The target is the C2 domain of human C2 calcium-dependent domain-containing protein 4C.

Target sequence: PRGSVRLLAEYEAGQARLRVHLLAAEGLYDRLCDARSINCCVGLCLVPGKLQKQRSTIVKNSRRPVFNEDFFFDGLGPASVRKLALRIKVVNKGSSLKRDTLLGEKELPLTSLLPFL

Starting nanobody binder, numbered sequentially along the chain: DVQLVESGGGLVQPGGSLRLSCAASGFTVSDAFMGWFRQAPGKEREFIGAIYGSGGNTYYAVSEKGRFTISRDNSKNTLYLQMNSLRPEDTAVYYCAAETEDYFVQVLRELAYWGQGTLVTVSS

Co-folded model of the target and the binder:
């Protein structure tokens, strides 16, 4: 996929949870595309199992969407961290007459997001 | 070889201002994602903000709204952090970081290049 989605990840040991701060994206849309067709949304879940599925607000009309949103994944002890990955899926949301368009998808092991655990 | 060298840290009184510099070599700052981070004693490295693209688009952590400004001078290949209204809790080692490769998911603590850091102490 083209472009980048930028995020921070933090494990909050006292709460046994993962915090993901979704900052922004760039380069997901062709410079020439009509900005009025842009409805950018980021989905997050833990895999395997598509657990605790969450999604961002829909950011419209921008080729450089800014989200600045936090997502929390609860109930994560050390064993879970070693076994799970975060799936990040970016779509352009469709209307009732059009399907969502996949812009990109990536799975990152939680161990790679949190190298000091 | 890529190098990032921070400078401008020091002791400053509460309410004061400080401008940090990050001189880059081995790549062109306008071609990279570049950011500022800080790390207070006993805490994890905290993202402050970043600048990317030829147009110089900036992004800031929500907590830093209004006090810190990121800029760059492409002719000097240098990134800046202007810090105003400093508070004792801003005391930290400040790091410049850069990523020159395009990854679909960019984890901001995992950028490829990091400077050595410059200490900012805010105290009476």
């Amino acid at each position: 996929p083209r472009g980048s989605v930028r995020l921070l990840a933090e494990y909050e040991a006292g709460q046994a949870r993962l915090r993901v701060h979704l900052l922004a994206a760039e380069g997901l849309y062709d410079r020439l595309c009509d900005a009025r067709s842009i409805n950018c949304c980021v989905g997050l879940c833990l895999v395997p199992g598509k657990l605790q599925k969450q999604r961002s607000t829909i950011v419209k009309n921008s080729r450089r969407p800014v989200f600045n949103e936090d997502f929390f994944f609860d109930g994560l002890g050390p064993a879970s961290v070693r076994k799970l990955a975060l799936r990040i899926k970016v779509v352009n949301k469709g209307s009732s007459l059009k399907r969502d368009t996949l812009l990109g998808e990536k799975e990152l092991p939680l161990t790679s997001l949190l190298p000091f655990l | 070889d890529v190098q990032l060298v921070e400078s401008g840290g020091g002791l400053v009184q509460p309410g004061g201002s400080l401008r940090l510099s990050c001189a880059a070599s081995g790549f062109t700052v306008s071609d990279a994602f570049m950011g500022w981070f800080r790390q207070a004693p006993g805490k994890e490295r905290e993202f402050i903000g970043a600048i990317y693209g030829s147009g110089g688009n900036t992004y800031y952590a929500v907590s830093e709204k209004g006090r810190f400004t990121i800029s760059r001078d492409n002719s000097k290949n240098t990134l800046y952090l202007q810090m105003n209204s400093l508070r004792p809790e801003d005391t930290a080692v400040y790091y410049c970081a850069a990523e020159t490769e395009d990854y679909f998911v960019q984890v901001l603590r995992e950028l490829a290049y990091w400077g050595q850091g410059t200490l900012v102490t805010v105290s009476s």

All structures and outcomes here are inferred from computed predictions of the interface, not from measurements.

Q: The binder's Tyr103, in the CDR3 loop, makes a backbone hydrogen bond to target Ser4. What does proline in its place do?

A: The modelled interface improves, and this mutant becomes the working design. Pro103 keeps the bond, and binder Asp102 gains a salt bridge to target Arg6. A backbone bond does not need the tyrosine ring, and proline may help by stiffening the loop.

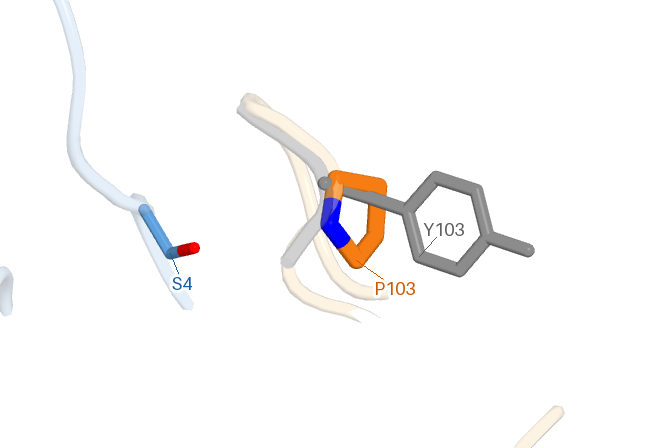
Proline (orange) in place of binder Tyr103 (gray), with target Ser4 (blue). These views use one predicted model apiece and draw its polar contacts as dashes; some don't hold up in repeat predictions, and the text doesn't count them.

Q: Binder Phe104 pairs its backbone with target Val5 and rests against target Val5, Val90, Gly104, Glu105 and Lys106. How does serine fare in its place?

A: Predicted affinity falls sharply, so Phe104 stays. Serine preserves the backbone bond but none of the packing, which suggests that the large hydrophobic ring is an anchor.

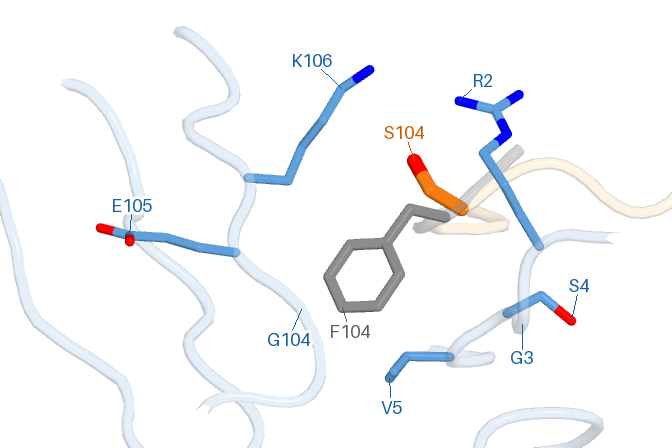
Serine in place of binder Phe104, with target Val5, Gly104, Glu105 and Lys106.

Q: Binder Asp102 forms a salt bridge with target Arg6, while binder Gln106 lies against that arginine and pairs its backbone with target Val5 and Leu7. What follows from asparagine in place of Asp102 and isoleucine in place of Gln106?

A: The pair is predicted to be very damaging and is dropped. The uncharged Asn102 only grazes the target, while Ile106 keeps the old contacts and adds target Ser4. Losing the salt bridge may contribute, but the two replacements cannot be judged separately.

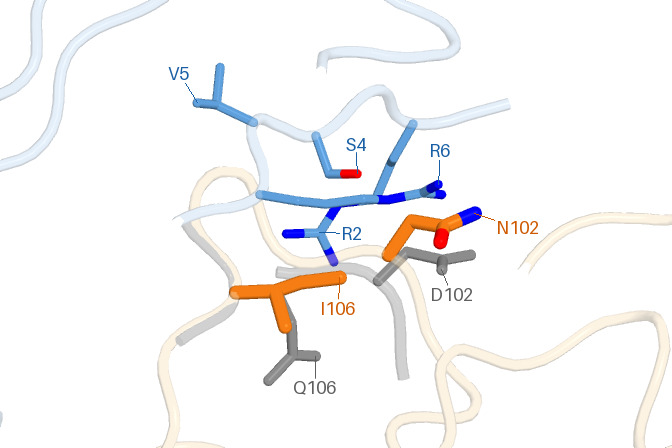
Asparagine and isoleucine in place of binder Asp102 and Gln106, with target Arg2, Ser4, Val5 and Arg6.

Q: In CDR2, binder Tyr52 leans on target Glu26. What is the effect of serine in its place?

A: The predicted effect is positive, and Ser52 joins Pro103 in the working design. Serine hydrogen-bonds to Glu26, and binder Asn57 gains a hydrogen bond to target Arg64. Binder Asp102 trades its salt bridge for a hydrogen bond to target Ser4. A small hydroxyl side chain may suit the glutamate better than a bulky ring at this position.

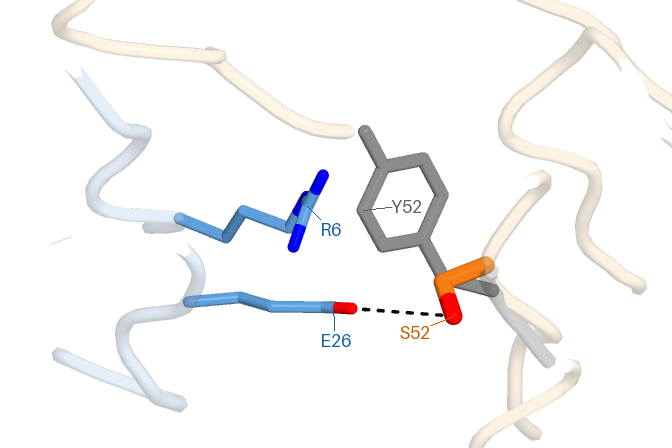
Serine in place of binder Tyr52, with target Arg6 and Glu26.

Q: Binder Phe33, in CDR1, sits against target Arg6. What happens with threonine in its place?

A: The modelled interface deteriorates badly, and Phe33 is retained. The mutant cannot be placed reliably on the target, so there are no new contacts to read. A short, branched side chain probably cannot cover the arginine as a flat ring does.

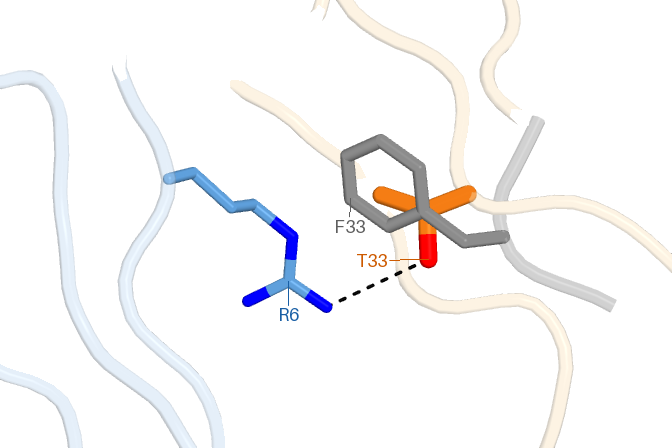
Threonine in place of binder Phe33, with target Arg6.

Q: Binder Val29, in CDR1, has no consistent contact with the target, and binder Glu110, in CDR3, touches target Pro115. What about isoleucine in place of Val29 together with lysine in place of Glu110?

A: The combination is predicted to be very harmful, and neither is kept. Ile29 still has no regular partner, while Lys110 bonds to the backbone of target Ser112 and touches target Leu114. Elsewhere, hydrogen bonds to target Ser4 and Arg64 disappear. The charge reversal may unsettle CDR3, though an effect of Ile29 on CDR1 cannot be excluded.

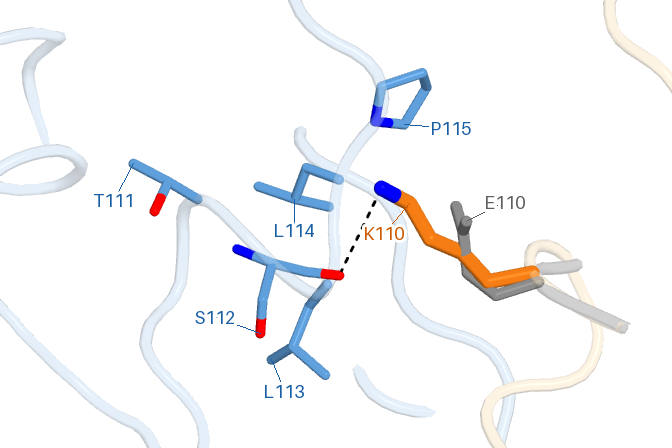
Lysine in place of binder Glu110, with target Ser112, Leu114 and Pro115.

Q: Binder Asp102 now hydrogen-bonds to target Ser4. How does tyrosine in its place compare?

A: The replacement is predicted to be tolerated, with little change either way, and the working design keeps Asp102. Tyr102 lies against target Arg2, and binder Tyr60 gains a backbone bond to target Asn68. Binder Ser52 and Asn57 lose their hydrogen bonds, and binder Glu110 leaves target Pro115. The gains and losses appear to cancel.

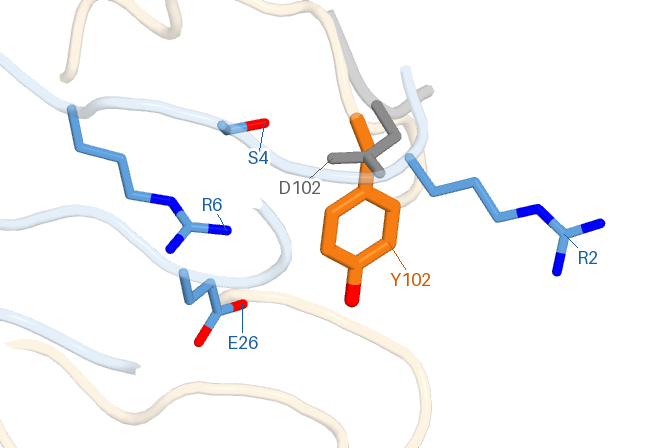
Tyrosine in place of binder Asp102, with target Arg2, Ser4, Arg6 and Glu26.

Q: The ring of binder Phe104 lies among target Val5, Val90 and Gly104 to Lys106. What does glycine in its place do?

A: Predicted affinity falls, and the mutant is set aside. The binder shifts on the target, with Gly104 of the binder making backbone bonds to target Gly3 and Val5. As with serine, backbone bonding seems unable to make up for the missing ring, although the rearrangement may soften the loss.

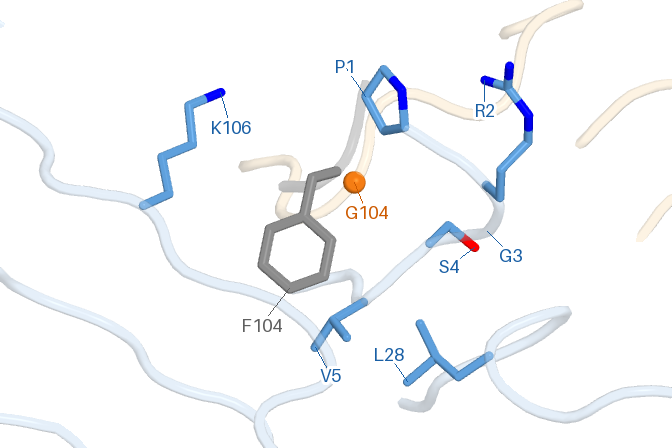
Glycine in place of binder Phe104, with target Gly3, Val5, Leu28 and Lys106.

Q: Binder Val107, in CDR3, nestles against target Leu7 and Leu113. What comes of threonine in its place?

A: This is predicted to be harmful, so valine remains. Thr107 touches Leu7 but no longer Leu113, and binder Arg109 loses a bond to the backbone of target Ala9. Threonine has nearly the shape of valine, so the likely cost is a polar hydroxyl beside two leucines.

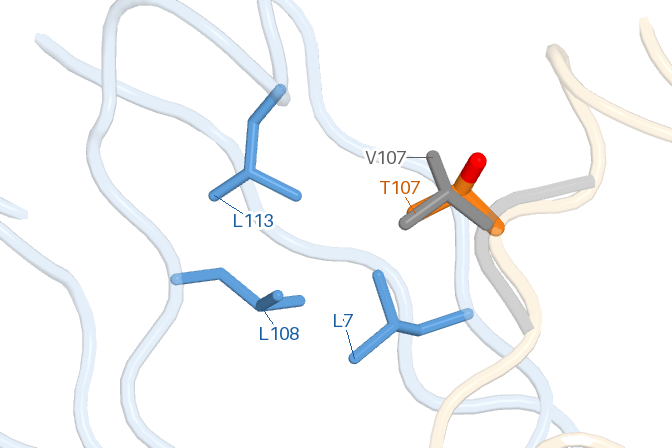
Threonine in place of binder Val107, with target Leu7, Leu108 and Leu113.

Q: How does glutamine fare in place of binder Phe33, whose ring meets target Arg6?

A: The predicted effect is strongly negative, and the working design stands. Gln33 both touches and hydrogen-bonds to Arg6, but binder Asp102 and Pro103 lose their bonds to target Ser4. An added hydrogen bond is apparently a poor exchange for an aromatic face next to the arginine's positive charge.

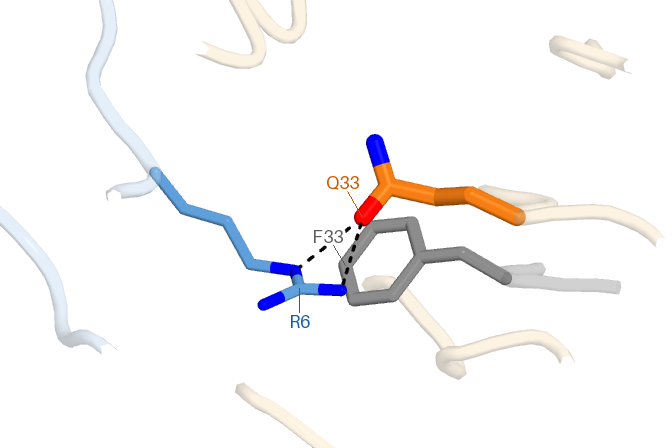
Glutamine in place of binder Phe33, with target Arg6.

Q: What does tryptophan do in place of binder Phe33, next to target Arg6?

A: Predicted affinity falls steeply, and tryptophan is rejected. No dependable arrangement of the complex emerges, so contacts cannot explain the result. Being aromatic seems insufficient, perhaps because the double ring is too large for the space.

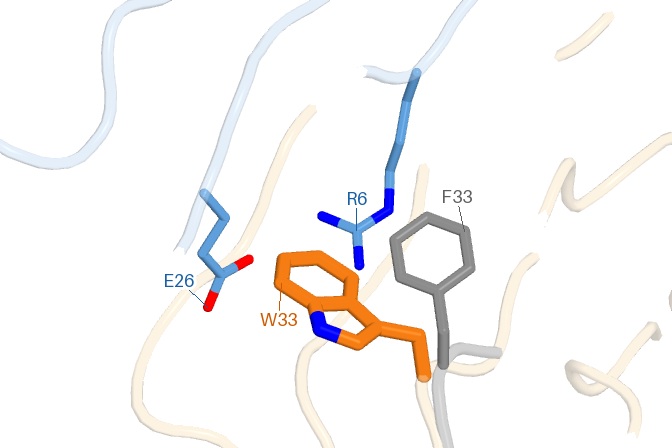
Tryptophan in place of binder Phe33, laid onto the earlier design's pose, with target Arg6 and Glu26.

Q: Binder Tyr59, in CDR2, touches target Ala24 and Val66 and hydrogen-bonds to target Glu26, while binder Gln106 runs along target Val5 to Leu7. What results from tryptophan in place of Tyr59 and isoleucine in place of Gln106?

A: The modelled interface deteriorates, and both are discarded. Trp59 covers target Leu23, Ala24 and Glu26 without the hydrogen bond. Ile106 keeps its backbone pairing and touches target Ser4, which loses its bonds to binder Asp102 and Pro103. Both mutants containing Ile106 fare poorly, but neither tests it alone.

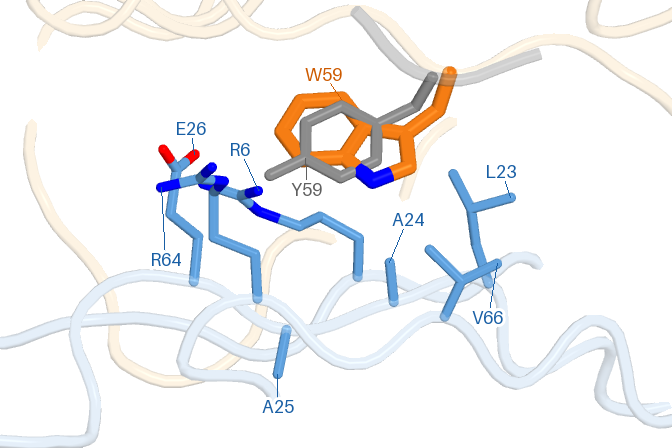
Tryptophan in place of binder Tyr59, with target Leu23, Ala24, Glu26 and Val66.

Q: What is the outcome with glycine in place of binder Phe33, the neighbor of target Arg6?

A: Glycine is predicted to be severely damaging and is not adopted. The binder's position becomes uncertain. Removing the side chain presumably leaves the arginine uncovered and may also loosen CDR1.

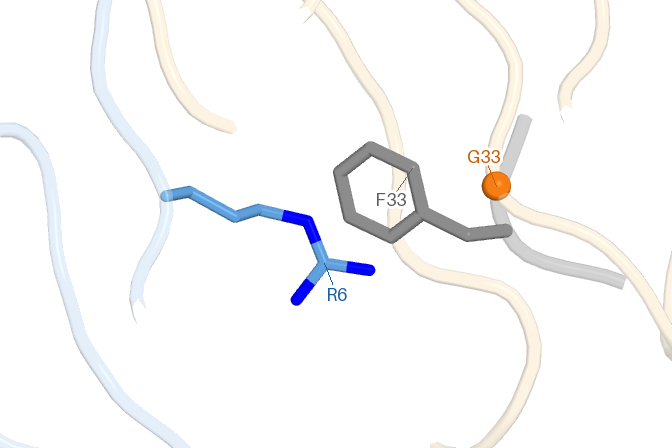
Glycine in place of binder Phe33, with target Arg6.

Q: Suppose methionine stands in place of binder Phe33, against target Arg6. How does the interface respond?

A: The modelled interface deteriorates greatly, so Phe33 stays. Met33 still touches Arg6, but binder Leu108 loses its packing against target Leu7, and binder Arg109 its bond to target Ala9. A flexible hydrophobic chain seems no substitute for a rigid ring of phenylalanine's size.

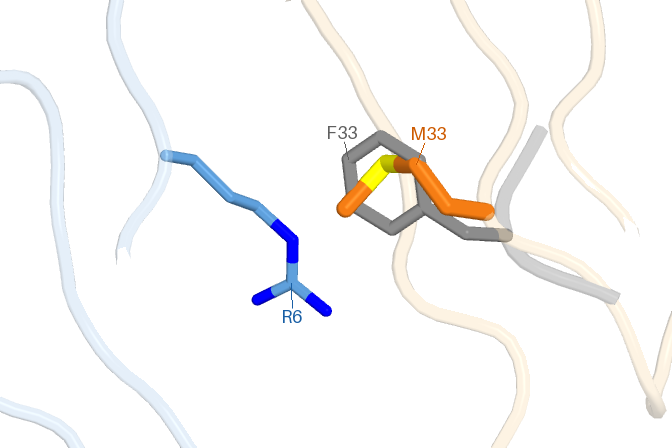
Methionine in place of binder Phe33, with target Arg6.

Q: Binder Glu110 rests on target Pro115. What follows from glycine in its place?

A: The predicted effect is large and negative, and Glu110 is kept. Gly110 merely brushes target Ala9, and binder Leu108 no longer packs against target Arg6 or Leu7. The Pro115 contact alone is an unlikely explanation, since the Tyr102 mutant loses it at no net cost. Glycine may instead make this end of CDR3 too flexible.

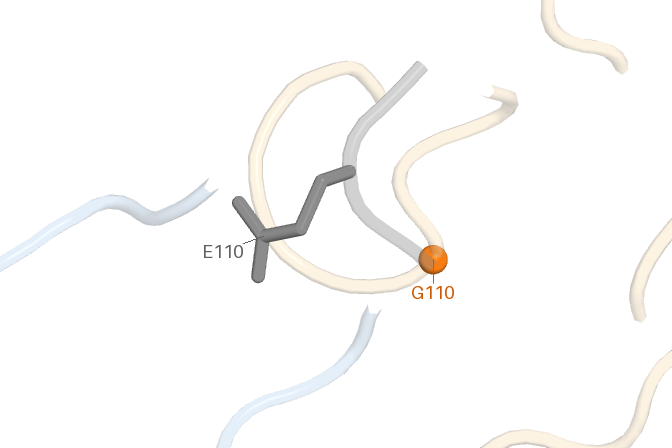
Glycine in place of binder Glu110, with the old binder laid onto the new pose and no target residue near enough to draw.

Q: Binder Ser52 hydrogen-bonds to target Glu26, and the backbone of binder Pro103 bonds to target Ser4. What happens with arginine in place of Ser52 and leucine in place of Pro103?

A: Together they are predicted to be highly damaging, and the working design is unchanged. Leu103 retains the backbone bond. Arg52 forms a salt bridge with Glu26 but also approaches the positive target Arg6, and binder Tyr59 loses its bond to Glu26. Charge repulsion, the loss of proline's rigidity, or both could be responsible.

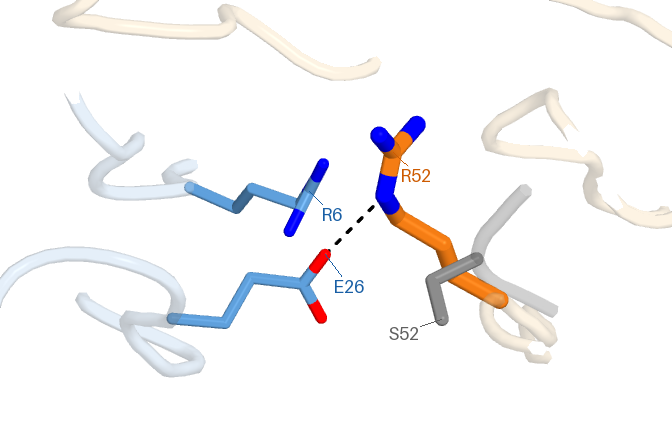
Arginine in place of binder Ser52, with target Arg6 and Glu26.

Q: Binder Gln106 pairs with target Val5 and Leu7 and touches target Arg6, while binder Glu110 meets target Pro115. What about tryptophan in place of Gln106 with aspartate in place of Glu110?

A: Predicted affinity falls a long way, and neither replacement is carried forward. The prediction gives no trustworthy placement for the binder. Tryptophan might crowd the paired strands, or the shorter aspartate might disturb the loop, but there are no contacts to decide between them.

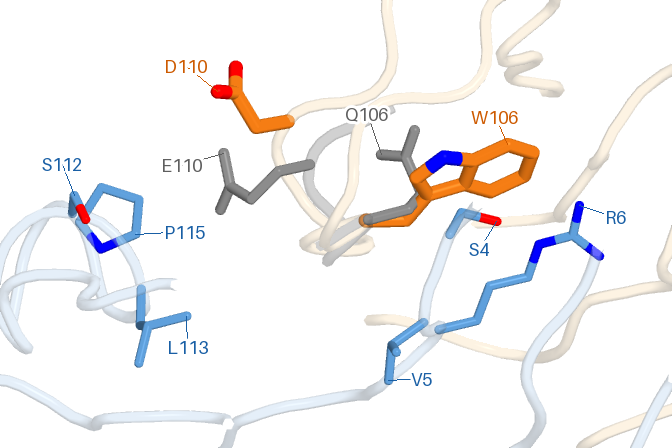
Tryptophan and aspartate in place of binder Gln106 and Glu110, with target Val5, Arg6, Leu113 and Pro115.

Q: Neither binder Gly53, in CDR2, nor binder Ser30, in CDR1, consistently touches the target. What comes of glycine in place of Ser30 and tryptophan in place of Gly53?

A: The pair is predicted to be advantageous, and both enter the working design. Gly30 makes no regular contact, whereas Trp53 lies against target Arg2, Glu26 and Gly27. Binder Trp53 and Ser54 hydrogen-bond to Glu26, taking over from binder Ser52 and Tyr59, and binder Asp31 gains a backbone bond to Arg2. The new tryptophan surface is a plausible cause, though its effect is not isolated from that of Gly30.

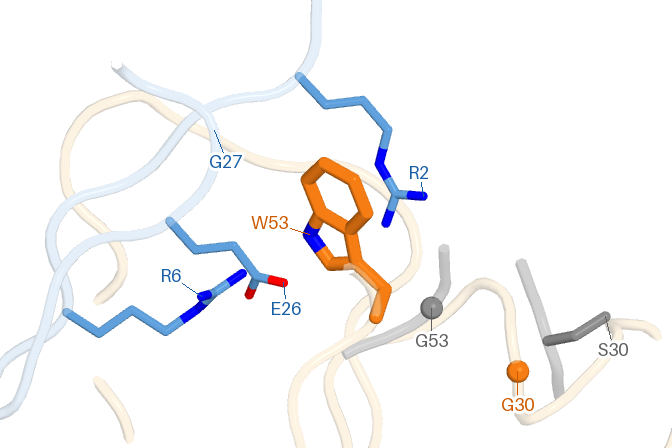
Glycine and tryptophan in place of binder Ser30 and Gly53, with target Arg2, Arg6, Glu26 and Gly27.

The best design overall carries Gly30, Ser52, Trp53 and Pro103, and its confidently modelled interface is greatly improved over the start.

Final sequence: DVQLVESGGGLVQPGGSLRLSCAASGFTVGDAFMGWFRQAPGKEREFIGAISWSGGNTYYAVSEKGRFTISRDNSKNTLYLQMNSLRPEDTAVYYCAAETEDPFVQVLRELAYWGQGTLVTVSS

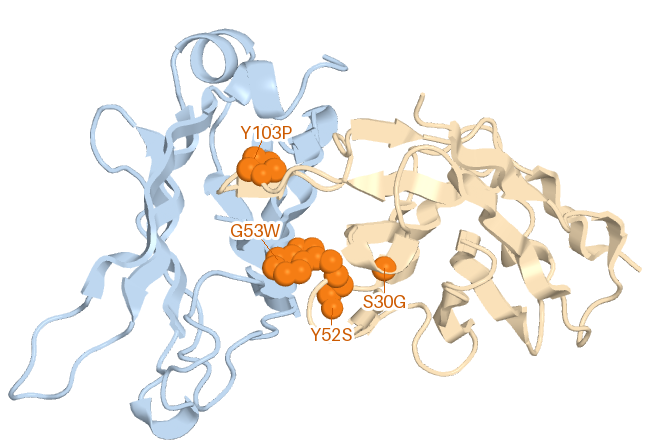
The whole final complex, with the target pale blue, the binder pale orange and the side chains that differ from the start as orange spheres.

Against this target, the predictions favor a CDR3 that lies along the strand from target Ser4 to Leu8, held by backbone bonds from binder positions 103, 104, 106 and 108. Proline suits position 103. Hydrophobic side chains at binder Phe104, Val105, Val107 and Leu108 supply the packing, and predicted affinity falls when 104 is made small or 107 polar. Binder Phe47 and Tyr59 cover the neighboring patch around target Leu23.

Beside target Arg6, the predictions strongly favor phenylalanine at binder position 33 over every smaller, polar, flexible or larger residue tried. Around target Glu26, they favor a small hydrogen-bonding side chain at binder position 52, and Trp53 in company with Gly30. Binder Asp102 ends up in salt bridges with target Arg2 and Arg6, although tyrosine is tolerated there in an earlier design, and binder Arg109 pairs with target Glu10.

The predictions argue against glycine at binder position 110 and, less certainly because they come only in pairs, against arginine at 52 and other replacements at 59, 106 and 110. They also warn against valuing a new hydrogen bond or salt bridge without asking which existing contacts it displaces.